# Shaping a nanobody against elongation factor Tu

The target is elongation factor Tu from Oxalobacteraceae, possibly a single domain of it: MDLESMHNIVADITFSDDVPEPKVKGVRSGYAPHHKFSEVDWLASGFHEYQDEILHFPGETIEAKIRFVSWEHLRDFVKPGVSFEVRELHRVVGTGLVKEVSG

The starting binder is a nanobody (VHH): QVQLQESGGGLVQPGGSLRLSCIASGRTSSIFIIGWFRQVPGKERTFVSGIFLEDDATYYVNSVKGRFTISRDRAKNTVYLQMNSLKPEDTAVYYCAALTEYSGYWYWGQGTQVTVSS

The predicted pose of the binder on its target:
Amino acid sequence: MDLESMHNIVADITFSDDVPEPKVKGVRSGYAPHHKFSEVDWLASGFHEYQDEILHFPGETIEAKIRFVSWEHLRDFVKPGVSFEVRELHRVVGTGLVKEVSG
Amino acid sequence: QVQLQESGGGLVQPGGSLRLSCIASGRTSSIFIIGWFRQVPGKERTFVSGIFLEDDATYYVNSVKGRFTISRDRAKNTVYLQMNSLKPEDTAVYYCAALTEYSGYWYWGQGTQVTVSS
């Protein structure tokens, strides 16, 4: 069993190269940052699966399947076309754009 | 805080099997995913497999699909990684890791060495 049937959204993720501590060592599947949606007043942790097993670096836009902690409390605010920040605690490291909502 | 303790590593021949165990303690009711990373000296830790505690859904990276199986014993707060058909490329330190509802960072065990060599 994999995340394909268990993810909550598919999103395009862009990691910023114009922030104080960009993700210069790269990310790959298993990355589990916080996500900030503008209409939600808490940070949502989520697990990222990318389509491949290589490192991805700032400046790339990558499609991710994401499964969120406490999805039932988040789902009403998340629709295709909604943007969010990718964060490590309070530090913004990227942005995302929701493409699909699966569950 | 969550504490994790791995066991079950060792030396095996190619084609052999090992079963890793990870016992979780502390605030375990907040764990969202628990799983395994592995690390070769001089490289970063890479995700191997995980299990989501809400529904026991599992995830495997492609290089281990069909060979490794993650499972858990809810009563013992223990997660297992059954590793079959081991290859020299599986040689690494294996870390149990947990992500809680409250953090964006993994909590880590101390690691257990797995060596696959003839």

Numbering is sequential along each chain and follows no antibody scheme. Every structure and effect on binding described here is a computer prediction, not a measurement.

The site is a surface of strands bordered by loops. Target F47 meets side chains from the binder's framework and all three of its binding loops, CDR1, CDR2 and CDR3. Target R67 forms salt bridges with binder E54 and D55. CDR2 also reaches the target's N-terminal segment, while CDR3 lies against target A32, H34, S45, V69 and L89.

Each candidate makes one substitution in the running best, initially the starting design, and is compared with it.

## F52I

Q: Binder F52, in CDR2, rests against target L3, F47 and R67. What happens when isoleucine replaces it?

A: The candidate ranks worse, so F52 stays. No reliable pose emerges, which leaves the new contacts unknown. A smaller, branched side chain may be unable to cover the surface that the flat ring does.

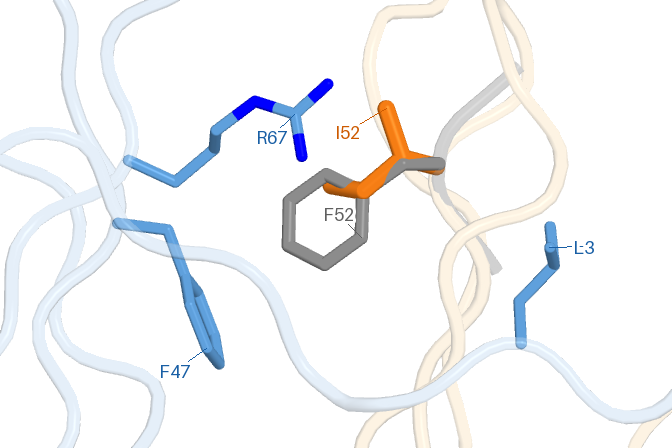
F52I is shown with the old side chain in gray, the new one in orange, and target L3, F47 and R67 in blue. Only one of the repeated predictions is pictured each time, with dashes for its possible hydrogen bonds; the text counts only contacts that most of the models share.

## G104P

Q: In CDR3, the backbone of binder G104 hydrogen-bonds to target H34. How does proline fare here?

A: It ranks better, and G104P enters the running best. The ring nestles against target P33, H34, E88 and L89, and binder E101 gains a backbone hydrogen bond to target S45. Proline probably fills empty space while stiffening the loop.

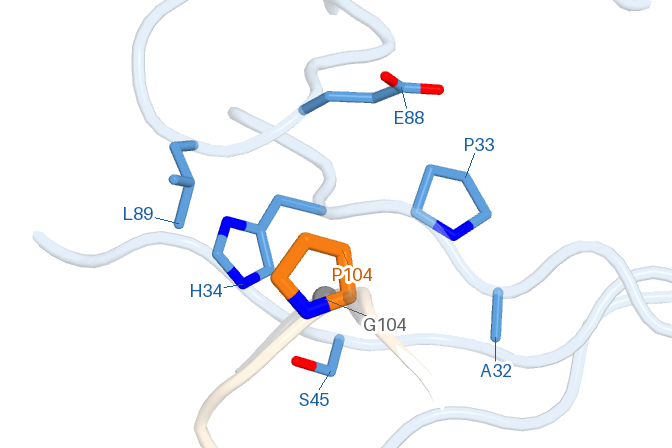
G104P appears among target A32, P33, H34, S45, E88 and L89.

## Y105R

Q: Binder Y105, in CDR3, leans on target L89. What does arginine do in its place?

A: Predicted binding is far weaker, and tyrosine is kept. The pose is too uncertain to read contacts from, but a flexible, charged chain may be a poor replacement for an aromatic ring beside leucine.

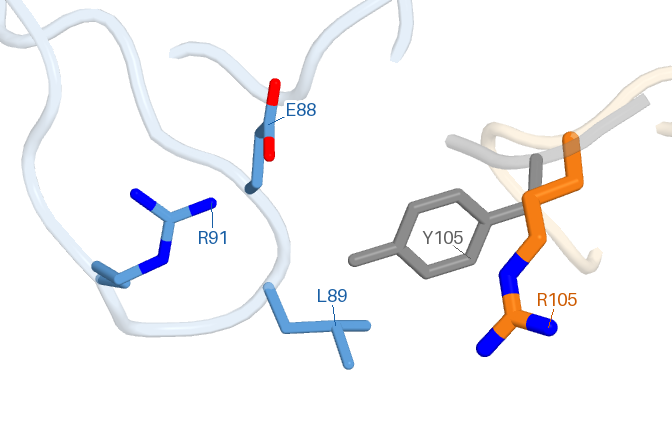
Y105R is drawn with target E88, L89 and R91.

## W106Y

Q: Binder W106, in CDR3, touches target F47 and hydrogen-bonds to the backbone of target G30. How does tyrosine compare?

A: This candidate is predicted to bind more tightly and becomes the running best. Tyrosine keeps the hydrogen bond but leaves target F47, which binder F32 now touches. The smaller ring may deliver the same bond with an easier fit.

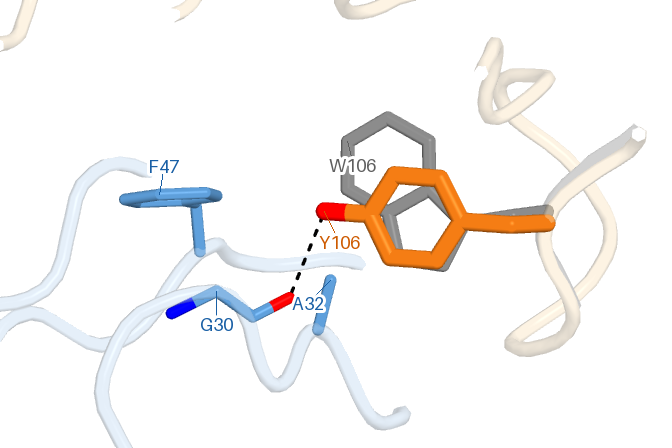
W106Y is seen beside target G30, A32 and F47.

## L99Y

Q: Binder L99, in CDR3, sits against target A32. What follows from changing it to tyrosine?

A: The candidate ranks far worse and is dropped. Tyrosine retains that contact and hydrogen-bonds to the backbone of target A32, P33 and G46, yet binder F32 and Y102 lose contacts. Its bulk probably displaces neighbours, costing more than the new bonds return.

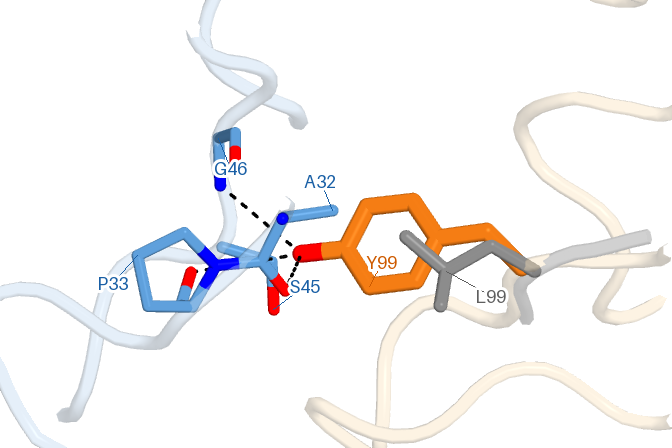
L99Y is shown with target A32, P33, S45 and G46.

## A57V

Q: Binder A57, in CDR2, only grazes target L3 and R67. What is the effect of valine?

A: A57V ranks better and is carried forward. Valine settles against target L3 and S5, binder Y59 gains a hydrogen bond to the backbone of target M6, and binder Y60 meets target E4. A little more nonpolar bulk seems to seat the target's N-terminal segment.

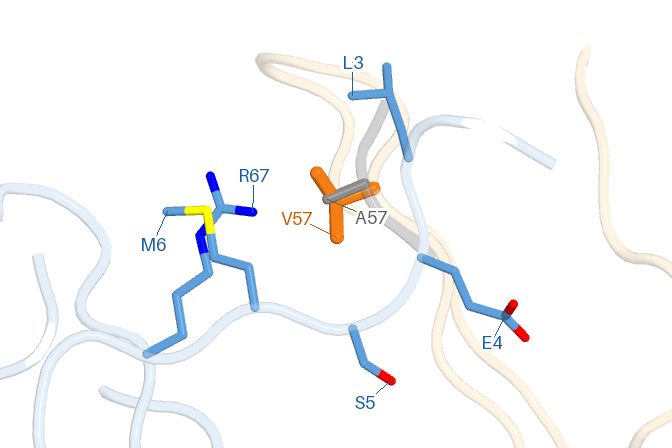
A57V appears with target L3, E4, S5, M6 and R67.

## Y102F

Q: Binder Y102, in CDR3, makes glancing contact with target H34 and L89. Does removing its hydroxyl, to give phenylalanine, matter?

A: The ranking hardly moves, so the running best stands. Phenylalanine brushes the same residues, suggesting that the hydroxyl contributes little.

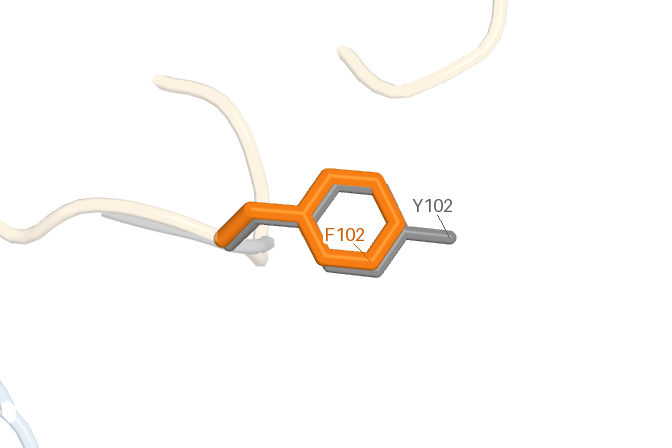
Y102F is shown with no target residue near enough to draw.

## I34M

Q: Binder I34, in CDR1, has no lasting contact with the target. What does methionine change?

A: Predicted binding is about the same, and I34 remains. Methionine makes no steady contact either, which probably explains the indifference.

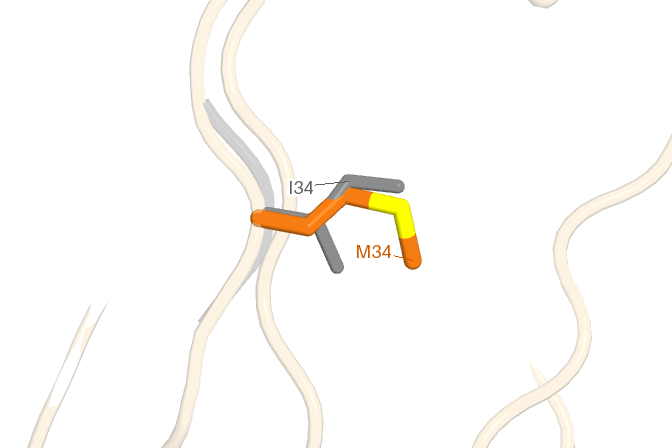
I34M appears without target residues, as none lies close enough.

## Y59F

Q: Binder Y59, in CDR2, lies against target S5, F47 and E49 and hydrogen-bonds to the backbone of target M6. How does phenylalanine rank?

A: It ranks far worse, so Y59 stays. The ring touches target M6 and F47, but the hydrogen bond is gone, as is the salt bridge from binder E54 to target R67. Unlike the hydroxyl of binder Y102, this one appears to hold its loop in position.

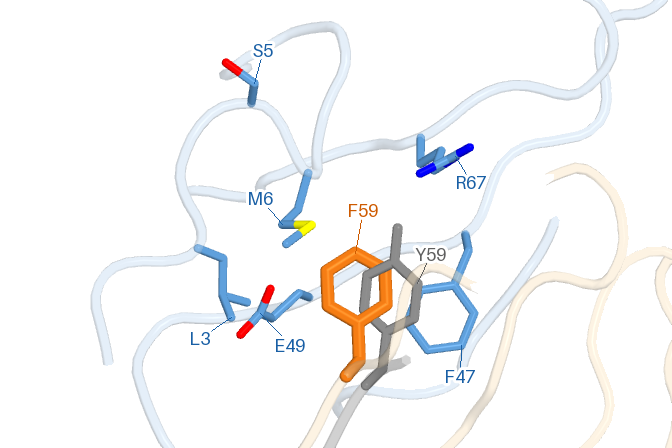
Y59F is drawn among target L3, S5, M6, F47, E49 and R67.

## I33L

Q: Binder I33, in CDR1, presses on target F47. What happens with its isomer, leucine?

A: The candidate is predicted to bind far more weakly and is set aside. Leucine still meets target F47, so the local contact does not explain the result. Binder E54 loses target R67 and approaches the like-charged target E72, suggesting that the altered branching is felt in CDR2.

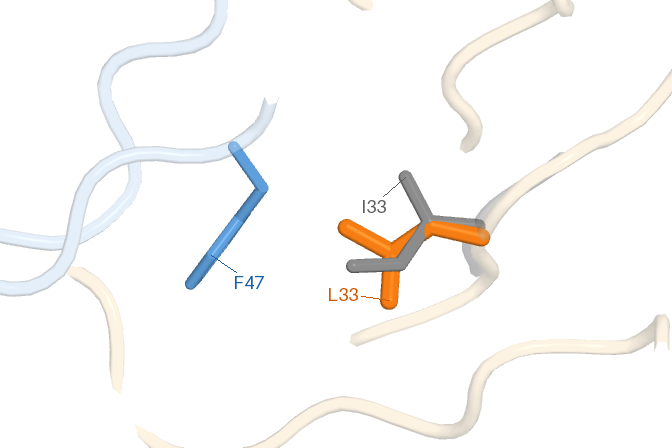
I33L is shown beside target F47.

## L99P

Q: Binder L99 contacts target A32 from CDR3. How does the design respond to proline there?

A: It ranks worse, and leucine is retained. Proline also touches target A32, but binder F52 leaves target F47 and binder T58 loses a hydrogen bond to target L3. Given the tyrosine result, this position may need both leucine's size and its unconstrained backbone.

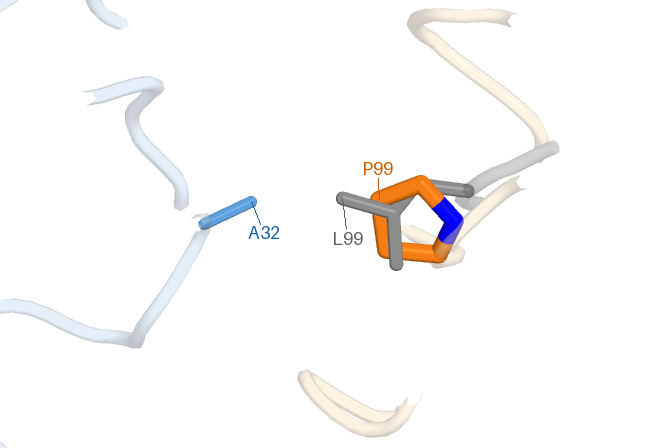
L99P appears next to target A32.

## Y105M

Q: In the running best, CDR3 residue Y105 lies on target E88 and hydrogen-bonds to target E88 and R91. What comes of substituting methionine?

A: The ranking is far worse, so tyrosine stays. Methionine finds no stable contact with the target. Since arginine also fares badly, the likely requirement is a rigid ring with a polar tip.

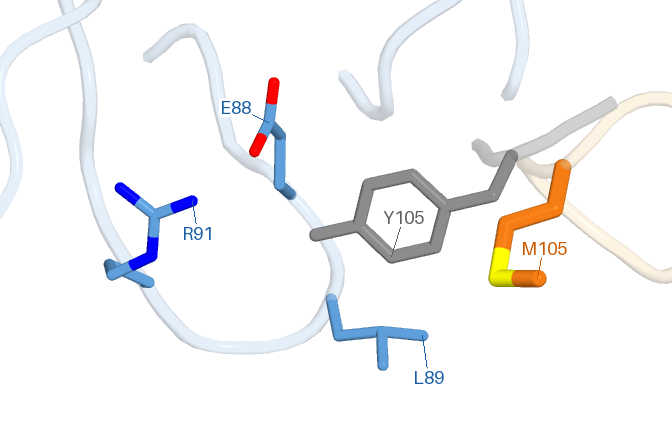
Y105M is seen with target E88, L89 and R91.

## T58Y

Q: Binder T58, in CDR2, pairs backbone to backbone with target L3 and S5, and its side chain hydrogen-bonds to the L3 backbone. What does tyrosine do here?

A: The two designs rank about level, and T58 is kept. Tyrosine preserves the pairing, hydrogen-bonds to target D2 and touches target L3 and E4, while binder E54 loses its salt bridge. Gains and losses may cancel around the unchanged backbone bonds.

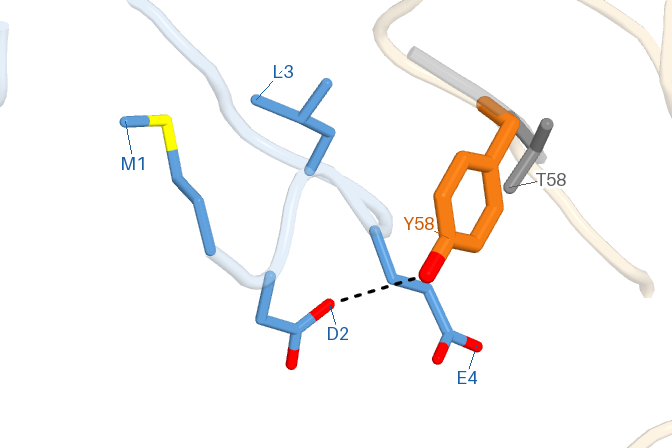
T58Y is drawn with target M1, D2, L3 and E4.

## V57N

Q: Binder V57, in CDR2, rests on target L3 and S5. How does the polar asparagine compare?

A: Binding is predicted to be weaker, so valine remains. Asparagine touches target M6 instead, and binder T58 loses its hydrogen bonds to target L3. Valine's nonpolar packing probably supports those neighbouring bonds.

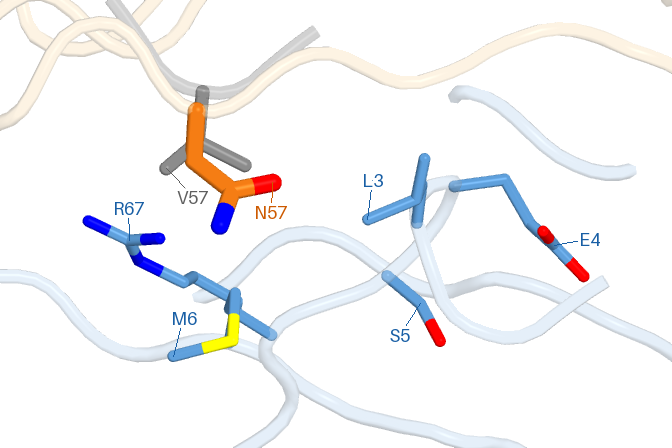
V57N is shown among target L3, E4, S5, M6 and R67.

## P104F

Q: Binder P104, in CDR3, now lies against target E88 and L89. What happens when it becomes phenylalanine?

A: This candidate ranks far worse and is discarded. Phenylalanine keeps those contacts and adds target H34, but binder E54 loses target R67 and binder V57 loses target S5. Proline's advantage over both glycine and phenylalanine likely comes from being compact and rigid.

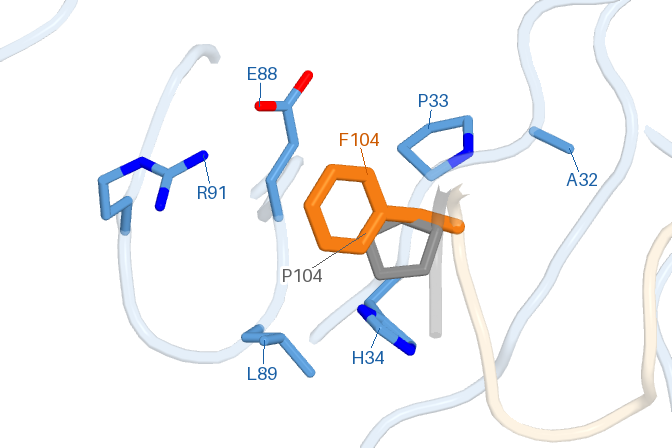
P104F appears with target A32, P33, H34, E88, L89 and R91.

## V57D

Q: CDR2 residue V57 touches target L3 and S5, with target R67 nearby. What is the effect of aspartate?

A: It ranks worse, leaving the running best unchanged. Aspartate forms a salt bridge with target R67 and a hydrogen bond to the backbone of target M6. As with asparagine, however, binder T58 loses its bonds to target L3, and the new charge pair apparently cannot compensate.

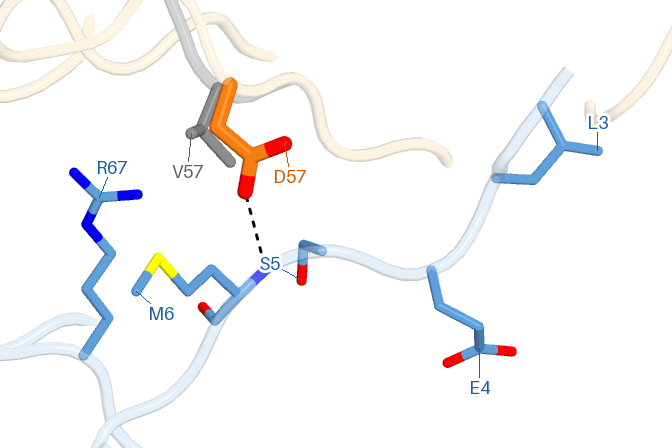
V57D is seen beside target L3, E4, S5, M6 and R67.

## V57Y

Q: What if binder V57, packed against target L3 and S5 in CDR2, gives way to tyrosine?

A: Far weaker binding is predicted, and valine again stays. The ring lies on target M6 and R67, while binder E54 loses its salt bridge and binder T58 its backbone pairing with target L3. Tyrosine is probably too large to preserve the arrangement that valine supports.

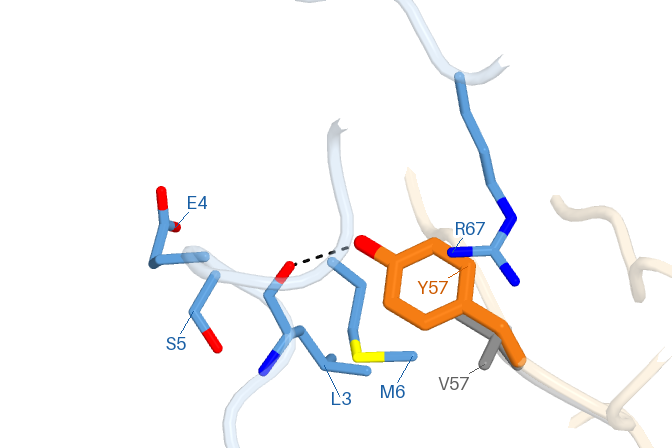
V57Y is drawn with target L3, E4, S5, M6 and R67.

## Y106S

Q: Binder Y106, in CDR3, hydrogen-bonds to the backbone of target G30. How does serine, which also carries a hydroxyl, fare?

A: It ranks far worse, so Y106 is retained. Serine makes no lasting contact, and the binder shifts on the target. Tryptophan and tyrosine both span the distance to target G30, whereas serine is presumably too short.

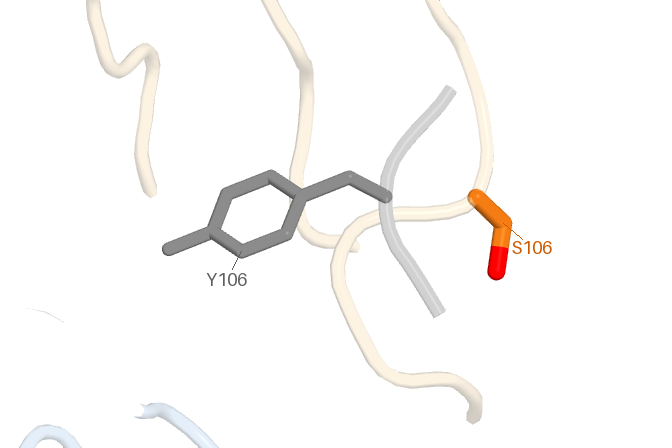
Y106S is shown with the old binder laid onto the new pose and no target residue close enough to draw.

## Y59E

Q: CDR2 residue Y59 contacts target S5, F47 and E49 and bonds to the backbone of target M6. What does glutamate do there?

A: The candidate is predicted to bind far more weakly and is not kept. Glutamate gives up these contacts and brings a negative charge close to target E49. Repulsion probably compounds the loss of the ring and its hydroxyl.

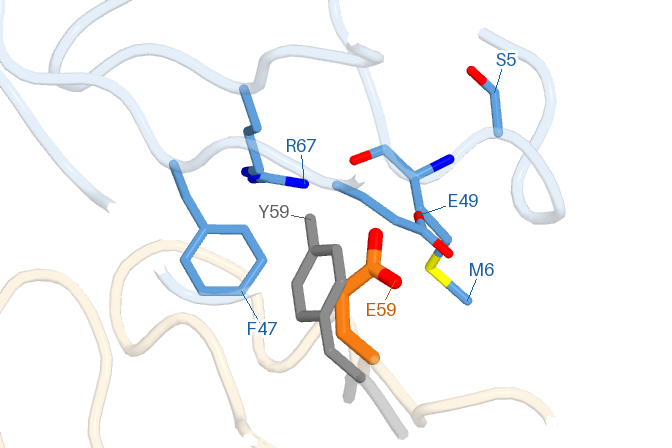
Y59E appears among target S5, M6, F47, E49 and R67.

## A57V/G104P/W106Y

The best design overall carries A57V/G104P/W106Y. It ranks far better than the starting design, and its interface is predicted with confidence.

Its sequence is: QVQLQESGGGLVQPGGSLRLSCIASGRTSSIFIIGWFRQVPGKERTFVSGIFLEDDVTYYVNSVKGRFTISRDRAKNTVYLQMNSLKPEDTAVYYCAALTEYSPYYYWGQGTQVTVSS

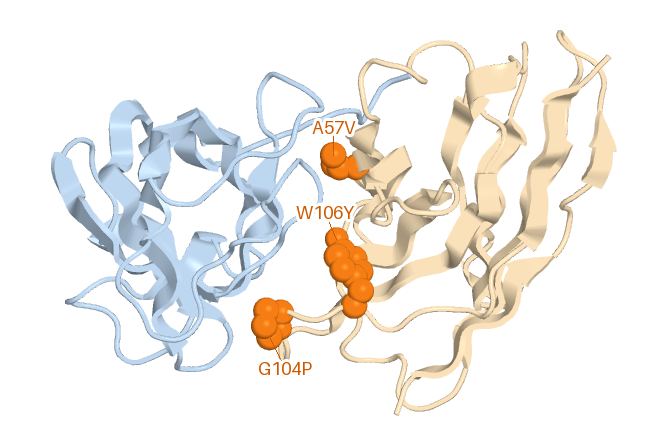
The whole final complex shows the target in pale blue, the binder in pale orange and the A57V/G104P/W106Y side chains as orange spheres.

## What this target wants from a binder

At the centre, the predictions favor nonpolar cover for target F47, supplied by binder I33, F47, F52 and Y59. Shape matters, since even leucine at binder position 33 ranks far worse. Binder E54 and D55 pair with target R67. Many poorly ranked candidates lose the E54 bridge, although no substitution tests it directly.

Along the target's N-terminal segment, they favor a small, branched, nonpolar valine at binder position 57, backbone pairing at 58, and tyrosine, hydroxyl included, at 59. In CDR3, they favor leucine at 99, compact proline at 104, and tyrosines at 105 and 106, the first reaching target E88 and R91 and the second the backbone of target G30. Binder positions 34, 58 and 102 tolerate the substitutions tried.

The predictions argue against bulky rings at binder positions 57, 99 and 104, polar residues at 57, proline at 99, an acid facing target E49, and giving up the aromatic side chains at binder positions 52, 59, 105 and 106. An added hydrogen bond or salt bridge is not expected to help if it unsettles the contacts around it.